Designing a nanobody against a bacterial GIY-YIG domain protein

The binder covers a patch of a bacterial GIY-YIG domain-containing protein where strands lie beside a helix and a loop. This surface offers hydrophobic side chains, a cluster of arginines and exposed backbone groups. All structures and binding outcomes here are inferred by computation, not observed.

Target sequence: MWSIYIIRCGDRSLYTGISNNVAKRFAVHQSGSSKAAKYTRTRHPLRLVFTAEIGTKSAASRMEYCVKQLPKRTKENLVAGTISLSDLGLIKT

Starting nanobody: QVQLVESGGGLVQAGGSLRLSCAASGRTSSILRVAWFRRAPGKEREFVAAIIMSDGSTYYTDSVKGRFTISRDHAKNTVSLQMNSLRPEDTAVYYCAAFLIGIRDTRSYASWGQGTRVTVSA

Computed backbone of the complex, before any changes:
Amino acid sequence: MWSIYIIRCGDRSLYTGISNNVAKRFAVHQSGSSKAAKYTRTRHPLRLVFTAEIGTKSAASRMEYCVKQLPKRTKENLVAGTISLSDLGLIKT
Amino acid sequence: QVQLVESGGGLVQAGGSLRLSCAASGRTSSILRVAWFRRAPGKEREFVAAIIMSDGSTYYTDSVKGRFTISRDHAKNTVSLQMNSLRPEDTAVYYCAAFLIGIRDTRSYASWGQGTRVTVSA
């Protein structure tokens, strides 16, 4: 099961990623190791603010691409729960 | 599972204040965000405010900005809604809801409270 997740960075920016184990992947980000994304290593503190189960790695990768292109205001609404991935037309039935 | 219980509702005069509480029990560490919704008589349930449990970010519907404050008490596993400068149009049943992580349900809110009634008299 692959999920999409969003991290709130220390500079208040939002980082989008995917993983089949979000808790473990977030721990890697928190560690600041070379296995963490370059973007998050310099933008501590990090907070996990959104997760959603997607399905296959391929489906999650397509979702990640789409979400990364969203305006920040739209990502904030996604984080707040005032808009869903379905509302954005990003989830198929 | 997460259980939510609202409290703090009541009758108050316009211009007054109330503080609602949402007490969470069960698997509270899986809560990603908590939101308050309200349902006025004859209307659909509407979003009021939300707080992201991990970073404390808050979100408000326009009609309550500057009057309502959502907050979390980490020690008590509670989320509160401080409602100031209350108006008759704020009269509704108020519900808290939790969005969870690590649960197969990926919908916006997986658990709802029973509601607490707020009445604001003119």
């Amino acid at each position: 099961m692959w999920s999409i997740y969003i991290i709130r960075c220390g500079d208040r920016s939002l980082y989008t990623g995917i993983s089949n184990n979000v808790a473990k992947r977030f721990a890697v980000h928190q560690s600041g190791s070379s296995k963490a994304a370059k973007y998050t290593r310099t933008r501590h503190p990090l907070r996990l603010v959104f997760t959603a189960e997607i399905g296959t790695k391929s489906a999650a990768s397509r979702m990640e691409y789409c979400v990364k292109q969203l305006p920040k205001r739209t990502k904030e609404n996604l984080v707040a729960g005032t808009i869903s991935l379905s509302d954005l037309g990003l989830i198929k039935t | 599972q997460v259980q939510l219980v609202e409290s703090g509702g009541g009758l108050v005069q316009a211009g007054g204040s109330l503080r609602l509480s949402c007490a969470a029990s069960g698997r509270t560490s899986s809560i990603l965000r908590v939101a308050w919704f309200r349902r006025a008589p004859g209307k659909e349930r509407e979003f009021v405010a939300a707080i992201i449990m991990s970073d404390g970010s808050t979100y408000y519907t326009d009609s309550v900005k500057g009057r309502f404050t959502i907050s979390r008490d980490h020690a008590k596993n509670t989320v509160s809604l401080q409602m100031n400068s209350l108006r008759p149009e704020d009269t509704a049943v108020y519900y808290c809801a939790a969005f969870l992580i690590g649960i197969r349900d990926t919908r916006s809110y997986a658990s709802w409270g029973q509601g607490t009634r707020v009445t604001v008299s003119a």

Numbering runs sequentially along each chain, not by an antibody scheme. In the binder's first variable loop, CDR1, L32 rests on target V49 and F50, while R33 hydrogen-bonds to the backbone of target A80. In CDR2, binder I52 lies against target V49 and V79, and binder S54, D55, S57 and Y59 supply polar contacts. Framework residue F47 meets target T82. Each candidate is built from, and compared with, the best design so far, called the parent sequence.

1. For T106L, in CDR3, the predicted verdict is detrimental. The threonine only grazes target A52, and with leucine the binder has no reliable placement. So faint an original contact does not explain the loss. The parent sequence stays, as it does after any loss.

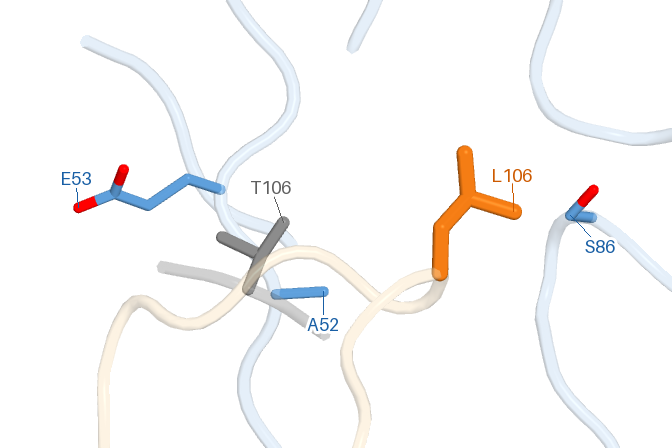
T106L is overlaid on the parent's pose near target A52, E53 and S86, with the old side chain gray, the new one orange and target residues blue. Only one of the repeated predictions is pictured each time, with dashes for its possible hydrogen bonds; the description keeps to bonds found in a majority of the models.

2. The candidate carrying R33T, S54D and Y59F shows much poorer predicted binding. In the parent, R33 and S54 hydrogen-bond to the backbones of target A80 and L48, respectively, and Y59 to target R8 and E76. Threonine shortens the reach, aspartate adds charge and phenylalanine lacks the hydroxyl. Any of these could matter, and the new pose is uncertain.

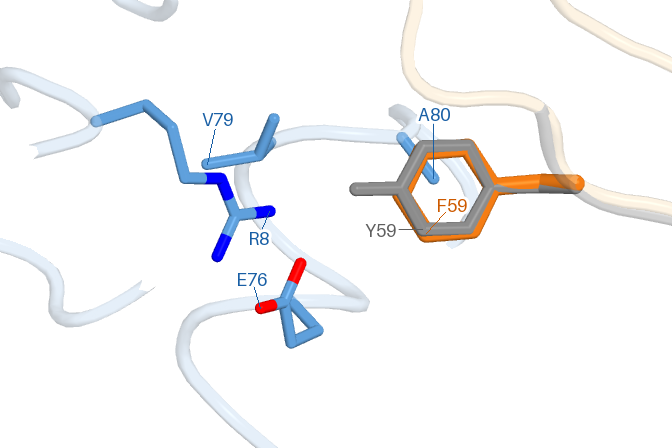
Y59F is overlaid on the parent's pose beside target R8, E76, V79 and A80.

3. A110Y, in CDR3, leads to a large predicted affinity loss. The alanine has no consistent target contact, so no lost interaction explains why the candidate cannot be placed with confidence. A bulky ring may disturb the loop's own shape.

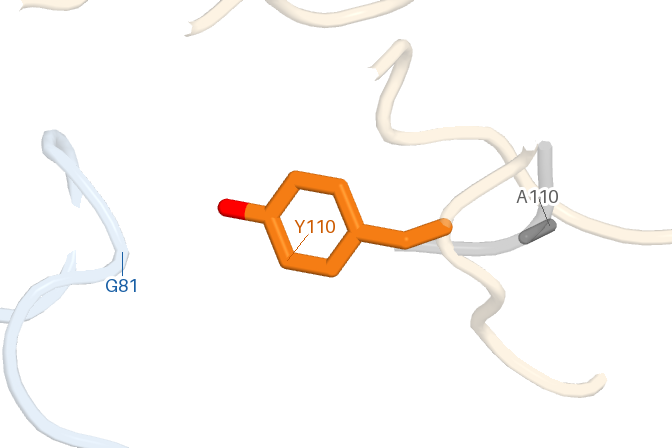
A110Y is overlaid on the parent's pose near target G81.

4. For S54G, S57R and I101V together, the computed verdict is unfavorable. The parent's serines hydrogen-bond to the target's L48 backbone and R12, while I101 in CDR3 brushes target T51. Glycine removes a hydroxyl, and arginine brings positive charge toward an already positive patch. Without a dependable pose or separate tests, the cause stays open.

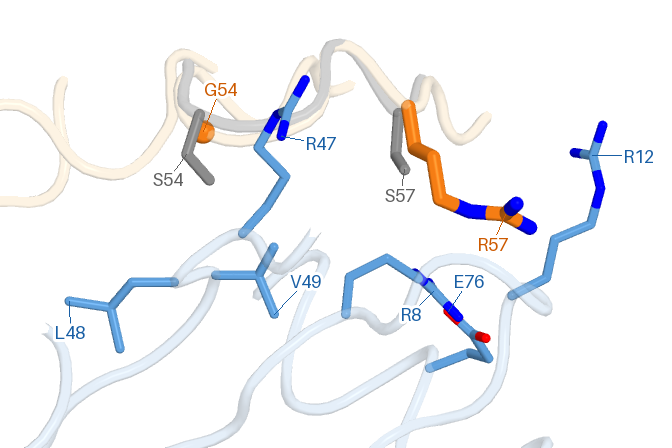
S57R and S54G appear with target R8, R12, R47, L48, V49 and E76.

5. The L32H, Y59F and F99T candidate is expected to bind far more weakly. Histidine puts a polar ring where leucine meets target V49 and F50, and phenylalanine again removes the hydroxyl that bonds to target R8 and E76. Binder F99, in CDR3, only skims target T51. No clear binding arrangement emerges, and no single replacement can be blamed.

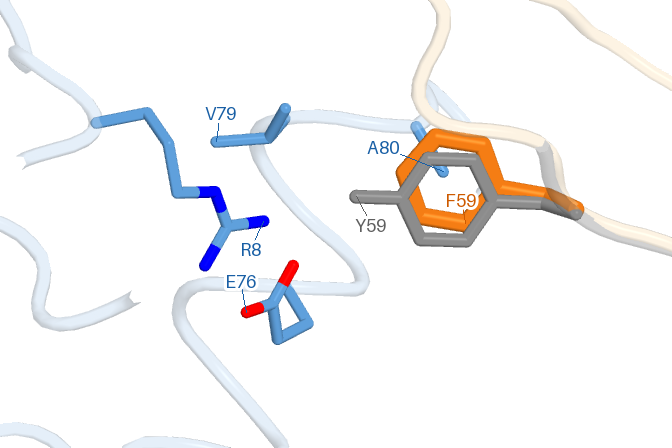
Y59F is superimposed on the parent's pose among target R8, E76, V79 and A80.

6. Combining R33Y, S54W and D55W brings a steep drop in predicted affinity. Large aromatics replace the side chains that bond to the target backbone at A80 and L48, along with the aspartate that forms a salt bridge with target R8. Crowding and lost polar pairing are both plausible, but the modelled complex is too uncertain to tell.

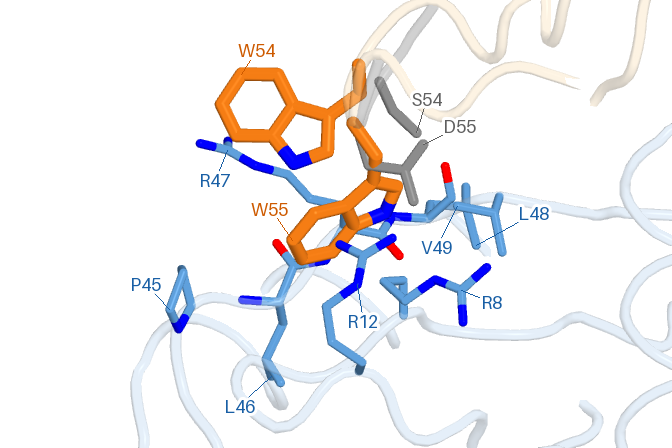
D55W and S54W are overlaid on the parent's pose near target R8, R12 and P45 through V49.

7. For D55W alone, the predicted verdict is strongly detrimental. Binder D55 nestles against target R8, R47 and V49 and pairs its charge with R8. Tryptophan is neutral and much larger, and leaves no trustworthy pose. This arginine-rich spot seems to favor a small acid, although this candidate cannot separate size from charge.

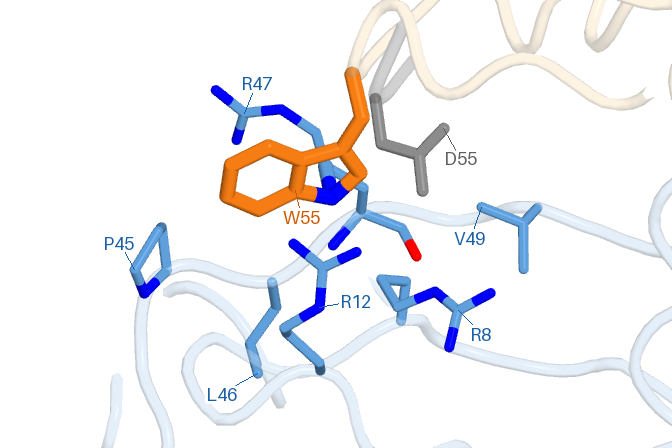
D55W appears with target R8, R12, P45, L46, R47 and V49.

8. The A50F candidate shows far poorer modelled binding. Binder A50, in CDR2, lies just within reach of target A80, and with phenylalanine the binder finds no settled position. A light contact need not mean spare room, and the ring may simply not fit.

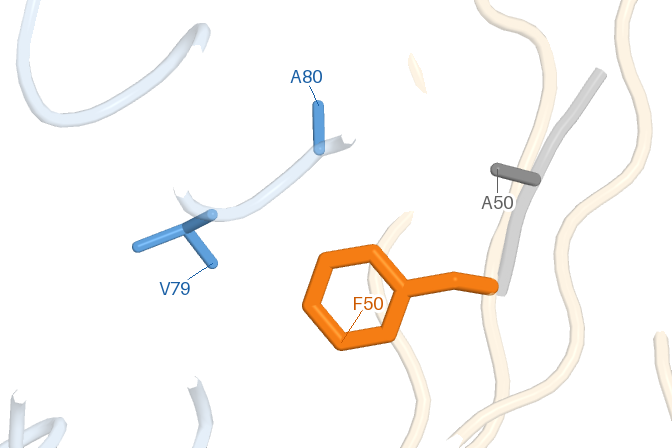
A50F appears beside target V79 and A80.

9. I52L, S54G and T106N together give a large loss of predicted affinity. Leucine reshapes the side chain that fits against target V49 and V79, glycine drops the hydroxyl that bonds to the target's L48 backbone, and asparagine alters a marginal contact with target A52. The resulting pose is unreliable, and the effects cannot be separated.

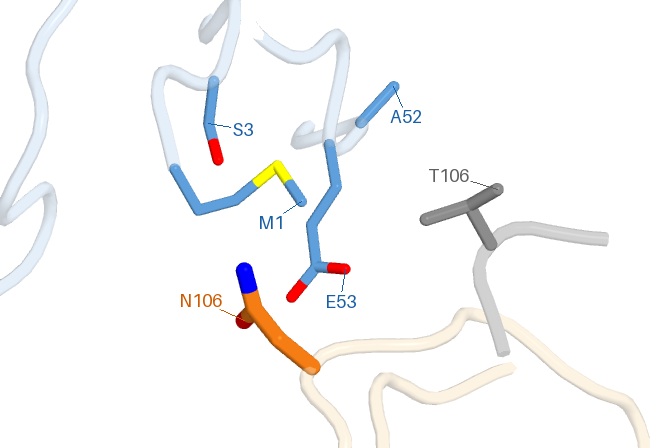
T106N is overlaid on the parent's pose near target M1, S3, A52 and E53.

10. For S57D, the computed verdict is strongly unfavorable. Serine hydrogen-bonds to target R12, so an acid looks like a natural partner, yet no convincing pose results. Perhaps aspartate has unsuitable geometry or repels the binder's nearby D55. Opposite charges alone do not ensure a fit.

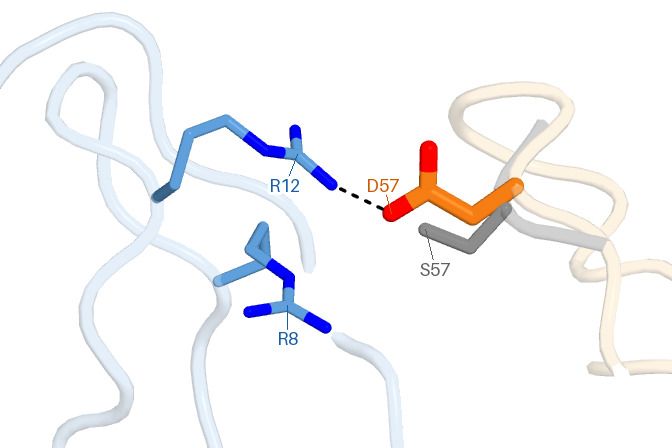
S57D appears with target R8 and R12.

11. The I103S candidate shows much better predicted binding. Isoleucine, in CDR3, hardly reaches target E53, whereas serine makes a backbone-to-backbone hydrogen bond with it. Binder T106 and R107 gain hydrogen bonds to the backbones of target I83 and T82, respectively, although binder D55 loses its packing against target R8. Because the bond at 103 uses the main chain, the smaller, polar side chain probably helps by letting the loop settle. This candidate becomes the parent sequence.

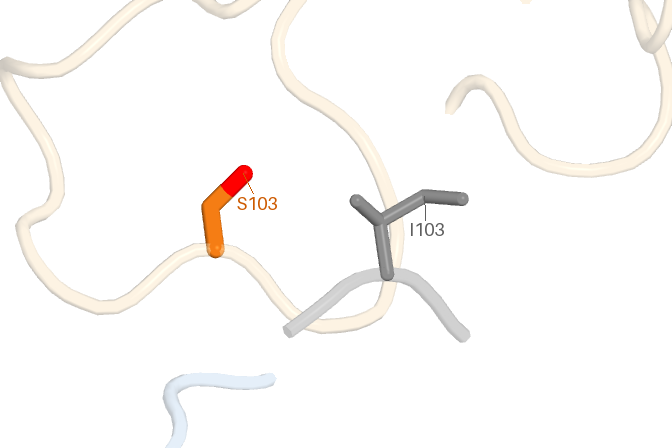
I103S is shown with the earlier binder laid onto the new pose, with no target residue close enough to draw.

12. T106L, made on this new parent, leads to a large predicted affinity loss. Threonine now sits against target F50, L78 and S84 and bonds to the backbone of target I83. Leucine instead makes a backbone hydrogen bond to target S84 and leans on target I91, while binder R107 loses its contacts with target T82 and S84. In this setting, the new contacts apparently do not repay the old.

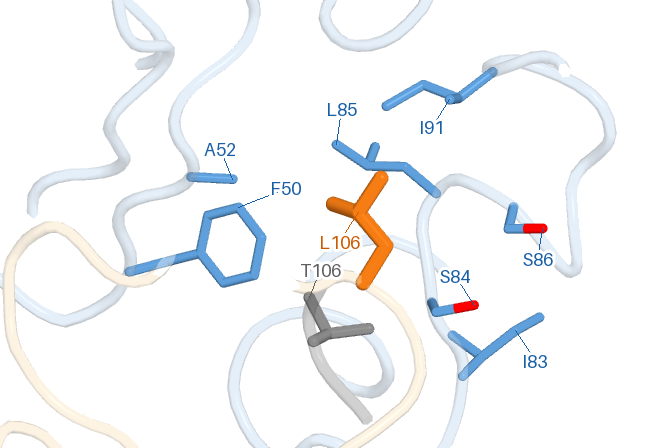
T106L appears with target F50, A52, I83 through S86, and I91.

13. For F99R, T106L and S108N together, the predicted verdict is beneficial. Binder R99 hydrogen-bonds to the backbone of target T51, which phenylalanine only skimmed. Binder N108 bonds to the backbone of target G81, where serine had no steady partner, and L106 merely grazes target S86. Elsewhere, binder S54 gains packing and a backbone hydrogen bond with target R47, L32 shifts from target T51 to V49, and R107 lets go of target T82 and S84. Since T106L alone harms the same parent, the gain presumably depends on F99R, S108N or both. All three replacements pass into the parent sequence.

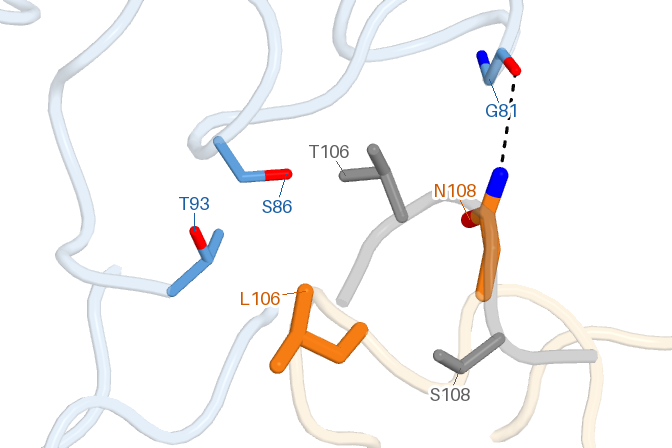
T106L and S108N appear near target G81, S86 and T93, with the earlier binder laid onto the new pose.

14. The D55L, R99Q and N108L candidate is expected to bind much more poorly. Leucine at 55 cannot form the parent's salt bridges with target R8 and R12, and at 108 its side chain cannot bond to the target's G81 backbone. Glutamine has less reach than arginine toward target T51. Each change could contribute, and the binder's placement becomes uncertain.

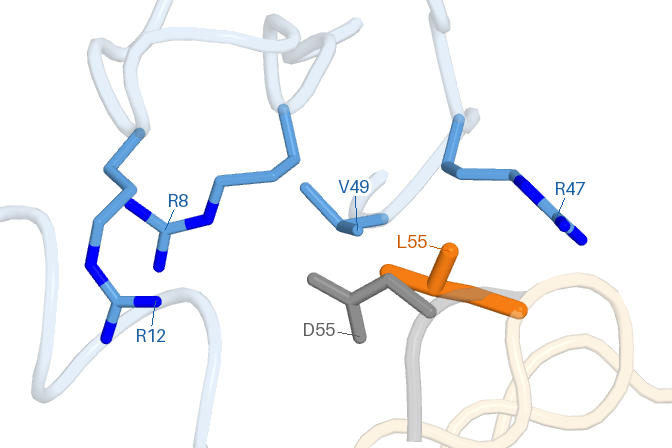
D55L appears among target R8, R12, R47 and V49.

15. S103V brings a sharp fall in predicted affinity. The main-chain bond to target E53 fades to a glancing contact. Binder G102 also loses its backbone bond to target T51, and binder D105 loses its packing on target S84 and its bond to the target's L85 backbone. Valine, like the original isoleucine, is hydrophobic and branches near the main chain, which suggests that such side chains unseat this stretch of CDR3.

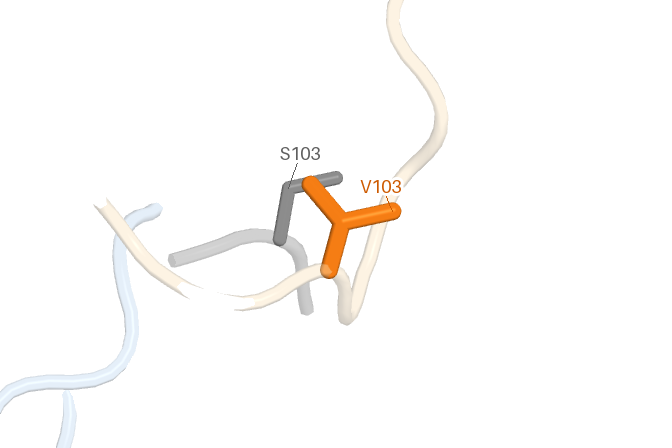
S103V is shown with no target residue near enough to draw.

16. For D55N, the computed verdict is strongly detrimental. Asparagine is nearly the size of aspartate but lacks the charge that pairs with target R8 and R12, and no reliable pose remains. Taken with the tryptophan and leucine candidates, this points to negative charge as the likely requirement.

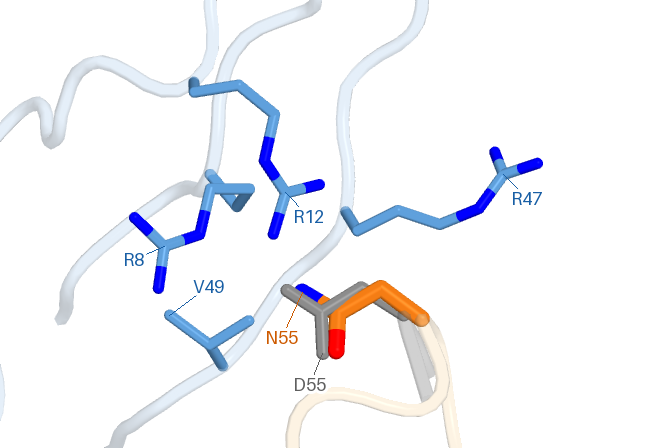
D55N is overlaid on the parent's pose beside target R8, R12, R47 and V49.

17. The R99H candidate shows far poorer predicted binding. Histidine keeps the hydrogen bond to the target's T51 backbone, and binder R33, R104 and L106 gain packing against target G81, E53 and I91, respectively. However, binder D55 loses its contact with target V49, and D105 again loses its packing on target S84 and its bond to target L85. Arginine's length or charge may support the wider arrangement in a way that this hydrogen bond alone cannot.

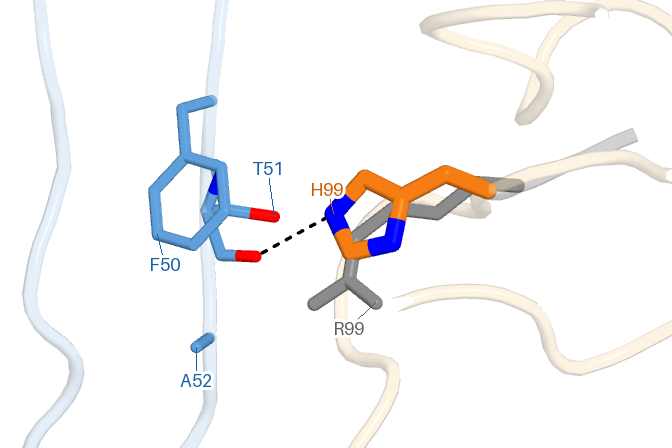
R99H appears with target F50, T51 and A52.

The best design overall is candidate 13, which carries F99R, I103S, T106L and S108N. It is predicted to bind far better than the starting nanobody, and its interface is modelled with confidence.

Final sequence: QVQLVESGGGLVQAGGSLRLSCAASGRTSSILRVAWFRRAPGKEREFVAAIIMSDGSTYYTDSVKGRFTISRDHAKNTVSLQMNSLRPEDTAVYYCAARLIGSRDLRNYASWGQGTRVTVSA

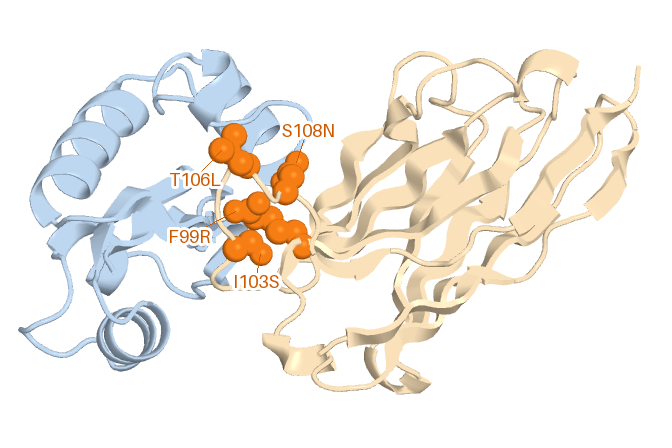
The final complex has the target in pale blue and the binder in pale orange, with side chains that differ from the start as orange spheres.

Against this target, the predictions favor keeping the original CDR1 and CDR2. Hydrophobic L32 and I52 cover target V49, F50 and V79, with framework F47 against target T82. Around them, binder R33 and S54 hydrogen-bond to the target backbone, S57 to target R12 and Y59 to target E76. The clearest preference is for an acid at binder position 55, facing target R8 and R12. Evidence for binder positions 32, 33, 52, 54 and 59 is weaker, because they change only in combinations.

In CDR3, the predictions favor a small, polar serine at 103, with the binder's main chain at 102 and 103 bonding to target T51 and E53, and D105 engaging target S84, L85, S86 and I91. They also favor arginine at 99 alongside asparagine at 108, both bonding to target backbone. Leucine at 106 is accepted in their company but is unfavorable alone. The changes to avoid in the binder are neutralizing 55, placing aspartate at 57, adding bulky aromatics at 50 or 110, exchanging R99 for histidine, and putting a branched hydrophobic side chain at 103.